Replacements in a nanobody designed against a glutaredoxin

The target was a glutaredoxin from Alphaproteobacteria.

Target sequence: MTDIKTAIKDLITTNDVVVYMRGTPNAPRCGFSATVVEIMKRVGAPYTAVNADENHDHWEALAEINDWPTMPQIFVKGEFIGGCDILREMYQSGELEQLLHDKGVTHTHGGHDHGHGGGCCGGH

Starting nanobody (VHH), numbered sequentially: QVQLVESGGGLVQPGGSLRLSCAASGFTFSESAMNWVRQPPGKGLEWVSDIWYEDNFRTYVDSVEGRFTIIRDNDKKMVYLQMTSLKTEDTAVYYCAKDNDEPYEDPFTHEGQGTQVTVSS

Predicted complex (target, then binder):
Amino acid sequence: MTDIKTAIKDLITTNDVVVYMRGTPNAPRCGFSATVVEIMKRVGAPYTAVNADENHDHWEALAEINDWPTMPQIFVKGEFIGGCDILREMYQSGELEQLLHDKGVTHTHGGHDHGHGGGCCGGH
Amino acid sequence: QVQLVESGGGLVQPGGSLRLSCAASGFTFSESAMNWVRQPPGKGLEWVSDIWYEDNFRTYVDSVEGRFTIIRDNDKKMVYLQMTSLKTEDTAVYYCAKDNDEPYEDPFTHEGQGTQVTVSS
Repeated sequence: MTDIKTAIKDLITTNDVVVYMRGTPNAPRCGFSATVVEIMKRVGAPYTAVNADENHDHWEALAEINDWPTMPQIFVKGEFIGGCDILREMYQSGELEQLLHDKGVTHTHGGHDHGHGGGCCGGH
Repeated sequence: QVQLVESGGGLVQPGGSLRLSCAASGFTFSESAMNWVRQPPGKGLEWVSDIWYEDNFRTYVDSVEGRFTIIRDNDKKMVYLQMTSLKTEDTAVYYCAKDNDEPYEDPFTHEGQGTQVTVSS
């Protein structure tokens, strides 16, 4: 059997974005997890979802590793970003898009389509 | 104590509309995300929709998106579910719920009796 911390480390380092959630992206089991799924859809970033309700060993290990007992939990390029509240704040401020850009993660949308006109990403 | 009282269910034909209501008390409503969950006949609870407390950010299960709208009124401590284009698969008892964020617990703990929605020809 693979050690659980090794399995988690492999998953979060071999996938650009990993979202541990209640339920699945098509059938979230709580509003917090549903909110994270919607945010990821809005920024257009692909991600790997893990249903924590079916992976309690991952949940227990992550609660210890991150000192964060609740779901969802979001990882970008192997780094724990936080849960629903943090991700929402980062999305609303534009910091989530900046993080994804800085770490070279594919994403196609931002929360500021009408804001500042042209010249957003790519900076001429 | 937390109290949630659902109403507004009924019998409708496919394509019909209903508006469900939920009266809430016993907690700080303006600081709680509110949910609708449903229990189809012979099945467990399914999450349907959530509305956030600060900016009314709304989410829906894929099967109802575009057909259902969740609404909250913080002054009246009410949550609504406006349902349109109803399908037979929407037949269920509908409950409102506040989030339960206790680790490993069932997130679909409901407090009220629910309201029956039956979609049938």

All structures and all changes in binding described here were predicted, and none was measured.

The first mutant carried the binder replacement D99N and was expected to enhance affinity. Both side chains lay against target F32, and new contacts joined binder W47 to target G31 and binder P107 to target C30. A neutral amide was probably easier to accommodate beside a phenyl ring than a carboxylate. This mutant became the baseline.

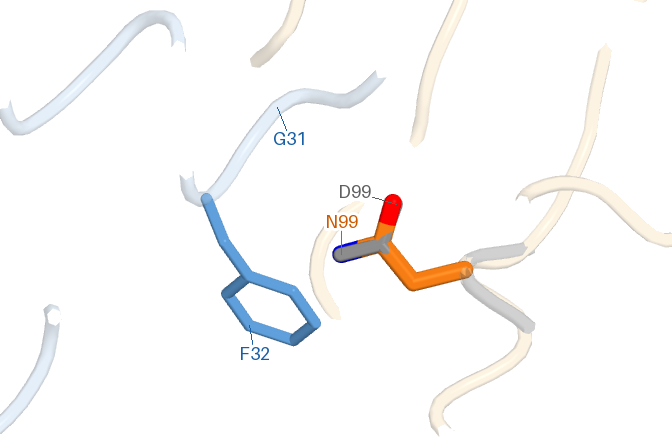
D99N near target G31 and F32, with the old side chain in gray, the new one in orange and target residues in blue. In every panel, a dashed line is a polar contact in that particular model; the text goes by what most predictions agree on, which may be fewer bonds.

Y104L gave a predicted loss and was set aside. The tyrosine had rested on W59 and E60 in a target helix, whereas leucine kept W59 and exchanged E60 for H56. A flat aromatic ring may have covered this surface better than a shorter, branched side chain.

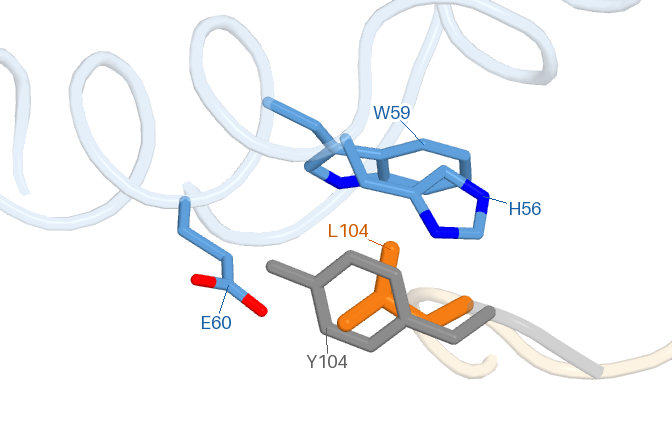
Y104L with target H56, W59 and E60.

F57K scored about level with the baseline, which was retained. The phenylalanine had contacted target T35, E38, I39 and R42, while the lysine sat near the like charge of target R88. The pose shifted, and binder D50 gained a hydrogen bond to the backbone of target G31, but binder D62 approached the similarly charged target E38. These mostly unfavorable changes did not readily explain the neutral result.

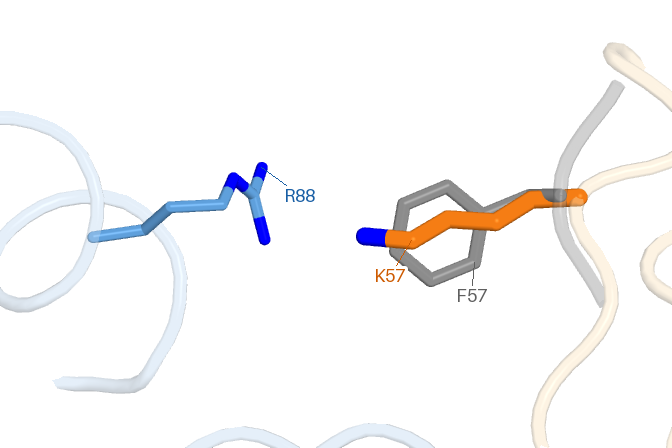
F57K beside target R88, with the old binder laid onto the new pose.

For F57W, the predicted effect was positive. Tryptophan preserved the contacts with target T35, I39 and R42, gave up E38, and reached R88 and Y91 on another helix. The larger indole appeared to bridge the two helices, outweighing the contacts lost by binder T59 with target E38 and by binder D101 with target F32. W57 was carried forward.

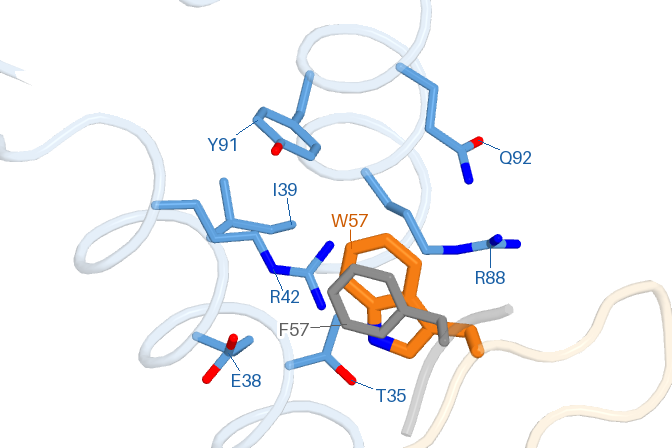
F57W among target T35, E38, I39, R42, R88, Y91 and Q92.

D50T scored far below the baseline and was not kept. The aspartate had sat against target G31, which the threonine only grazed. The binder moved, gaining some contacts but drawing its W47 away from target R29 and C30 and its T59 away from target A34. In this background, the cost may have come from poorer seating on the target loop.

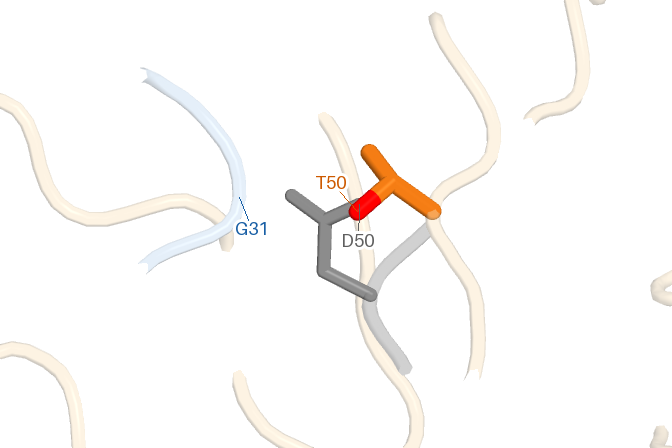
D50T next to target G31.

T59H/N99M/P107Q was expected to reduce affinity greatly and was discarded. In the baseline, binder T59 had met target A34 and T35, binder N99 had met target F32, and binder P107 had met target R22, R29 and C30. The mutant could not be placed reliably on the target, so its contacts were unknown and no single replacement could be blamed.

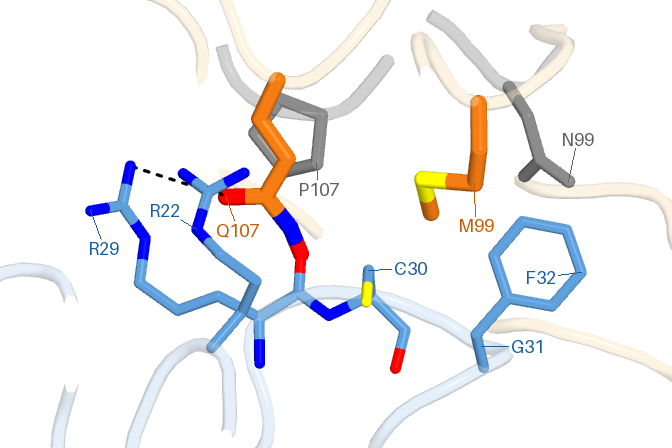
P107Q and N99M with target R22, R29, C30, G31 and F32.

P103S/Y104F/F108M had a negative predicted effect, and the baseline stood. Serine at 103 traded the proline's packing against target W59 and P69 for a backbone hydrogen bond to target R22. Binder F104 still lay on target W59 and E60, while binder M108 kept target R29 but lost C30. Reduced nonpolar packing was a plausible cause, although the replacements were not tested separately.

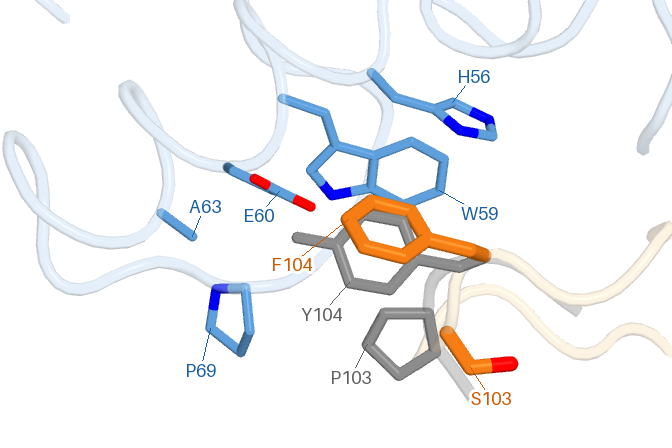
Y104F and P103S with target H56, W59, E60, A63 and P69.

N99D, which restored the starting residue, was expected to hurt binding, so N99 stayed. Either residue touched target F32, and the contacts alone did not account for the difference. The result agreed with that of the first mutant and again suggested a penalty for placing a charge against this ring.

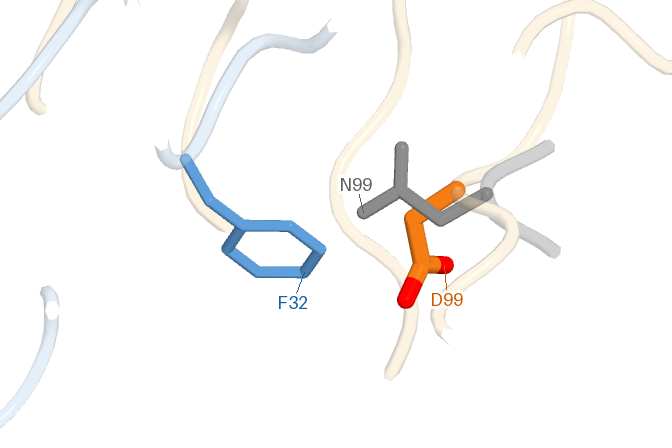
N99D beside target F32.

D55Q scored below the baseline and was dropped. The aspartate had formed a salt bridge with target R88, whereas glutamine found no stable partner on the target. Loss of this ion pair was the likely cause.

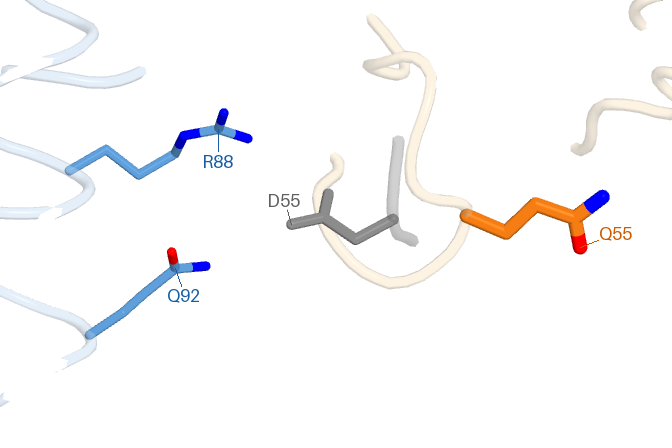
D55Q with target R88 and Q92.

W57Q produced a large predicted loss, and the tryptophan was retained. The indole had spread across target T35, I39, R42, R88 and Y91, but glutamine made only glancing contact with T35, R88 and Q92. A smaller, polar side chain presumably could not cover the broad patch formed by the target's isoleucine, tyrosine and arginines.

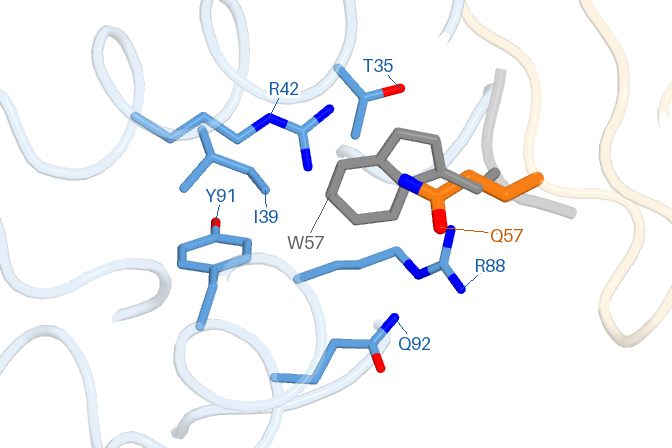
W57Q among target T35, I39, R42, R88, Y91 and Q92.

Y104G was expected to reduce affinity sharply and was not adopted. Packing against target W59 and E60 gave way to a faint contact with H56, and neighboring binder P103 lost target P69. A new backbone hydrogen bond from binder N100 to target R22 and a contact between binder D101 and target T70 did not compensate. Glycine fared worse than leucine had, consistent with a need for bulk here, and it may also have loosened the binder loop.

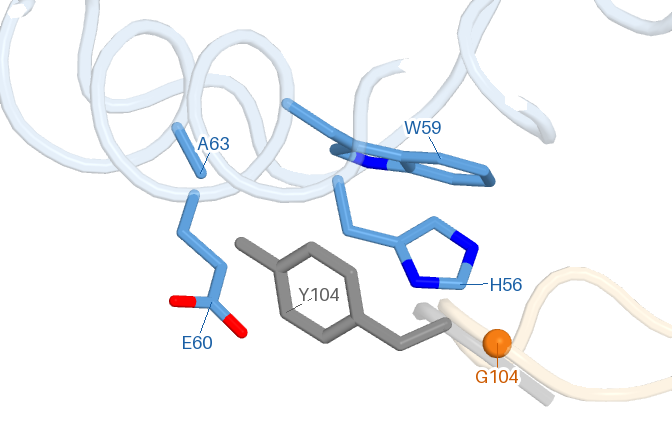
Y104G with target H56, W59, E60 and A63.

W52S left predicted binding essentially unchanged and did not displace the baseline. The tryptophan had lain against target F32 and R88, while serine merely brushed R88. That so much side chain could be removed suggested that this indole, despite its contacts, brought little net benefit.

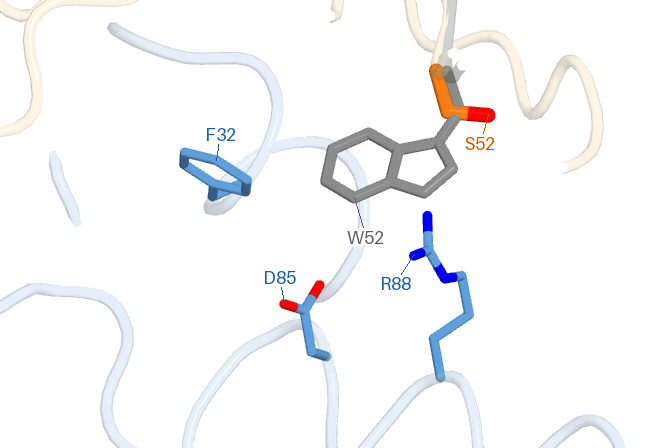
W52S near target F32, D85 and R88.

D50T/W52H/T109V gave a predicted gain and became the baseline. Histidine at 52 kept the packing against target F32 and R88 and added hydrogen bonds to target T35 and R88. Binder T50 sat against target G31 as the aspartate had, and position 109 had no lasting target contact before or after. Elsewhere, binder A33 reached target F32, binder W57 reached target Q92, and binder T59 formed a hydrogen bond to target T35. A like-charge approach between binder E65 and target E38 disappeared, although target R29 lost its contact with binder W47 and its salt bridge with binder D106. D50T alone had been very costly, so its effect seemed to depend on context. A smaller, polar ring at 52 may have let the threonine settle, but no mutant isolated that contribution.

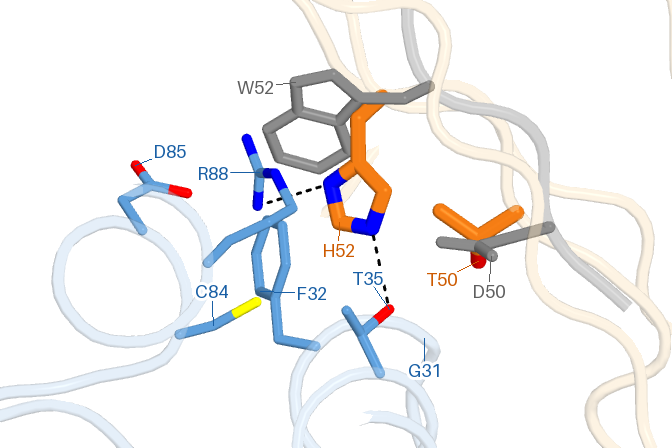
W52H and D50T with target G31, F32, T35, C84, D85 and R88.

The predicted effect of D55E was strongly negative, and D55 was kept. The aspartate had packed against target R88, formed a salt bridge with it and hydrogen-bonded to target Q92, while glutamate held no persistent contact. Binder E54 took up a salt bridge with R88, but binder H52 lost its packing on that arginine and binder T59 lost its bond to target T35. Together with D55Q, this suggested that the short reach of aspartate mattered and that charge alone was insufficient.

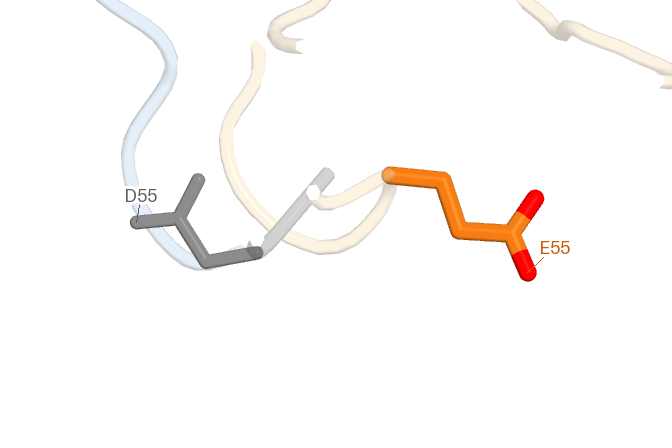
D55E, with the old binder laid onto the new pose and no target residue close enough to be drawn.

R58K/T59G/P103R scored far below the baseline and was rejected. Binder R58 had only skimmed target E38, and lysine made no stable contact. Glycine at 59 gave up the packing against target A34 and the hydrogen bonds to T35 and E38, while arginine at 103 kept target W59 but lost P69. The interactions removed at 59 and 103 offered a plausible explanation, though the cost could not be divided among the replacements.

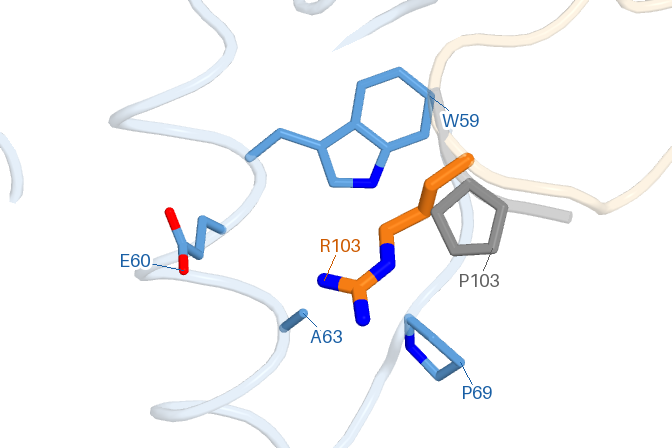
P103R with target W59, E60, A63 and P69.

The best design overall was D50T/W52H/F57W/D99N/T109V, which scored far above the starting nanobody and had a confidently predicted interface.

Final sequence: QVQLVESGGGLVQPGGSLRLSCAASGFTFSESAMNWVRQPPGKGLEWVSTIHYEDNWRTYVDSVEGRFTIIRDNDKKMVYLQMTSLKTEDTAVYYCAKNNDEPYEDPFVHEGQGTQVTVSS

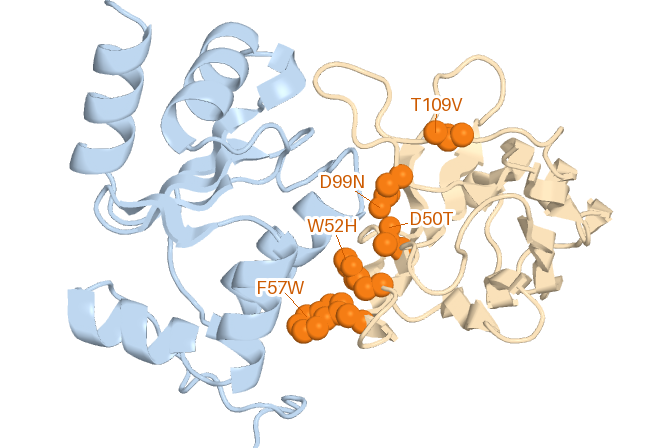
The final complex, with the target in pale blue, the binder in pale orange and side chains that differ from the start as orange spheres.

Taken together, the predictions favored a binder with a large aromatic residue, tryptophan, at 57 to span the target helices bearing I39 and Y91, and an aspartate at 55 to engage target R88 and Q92. They also favored tyrosine at binder 104 against target W59 and E60, and neutral asparagine over aspartate at binder 99 beside target F32. Histidine at 52, hydrogen-bonded to target T35 and R88, and threonine at 50 were supported only as a set with V109. Binder T59, P103, P107 and F108 appeared worth preserving for their hydrogen bonds or nonpolar packing, although that evidence came from combined replacements, and binder W47, which covered the target loop around C30, was never varied. The predictions argued against lengthening the side chain at 55, placing glutamine at 57, removing the ring at 104, restoring the negative charge at 99, or introducing T50 on its own.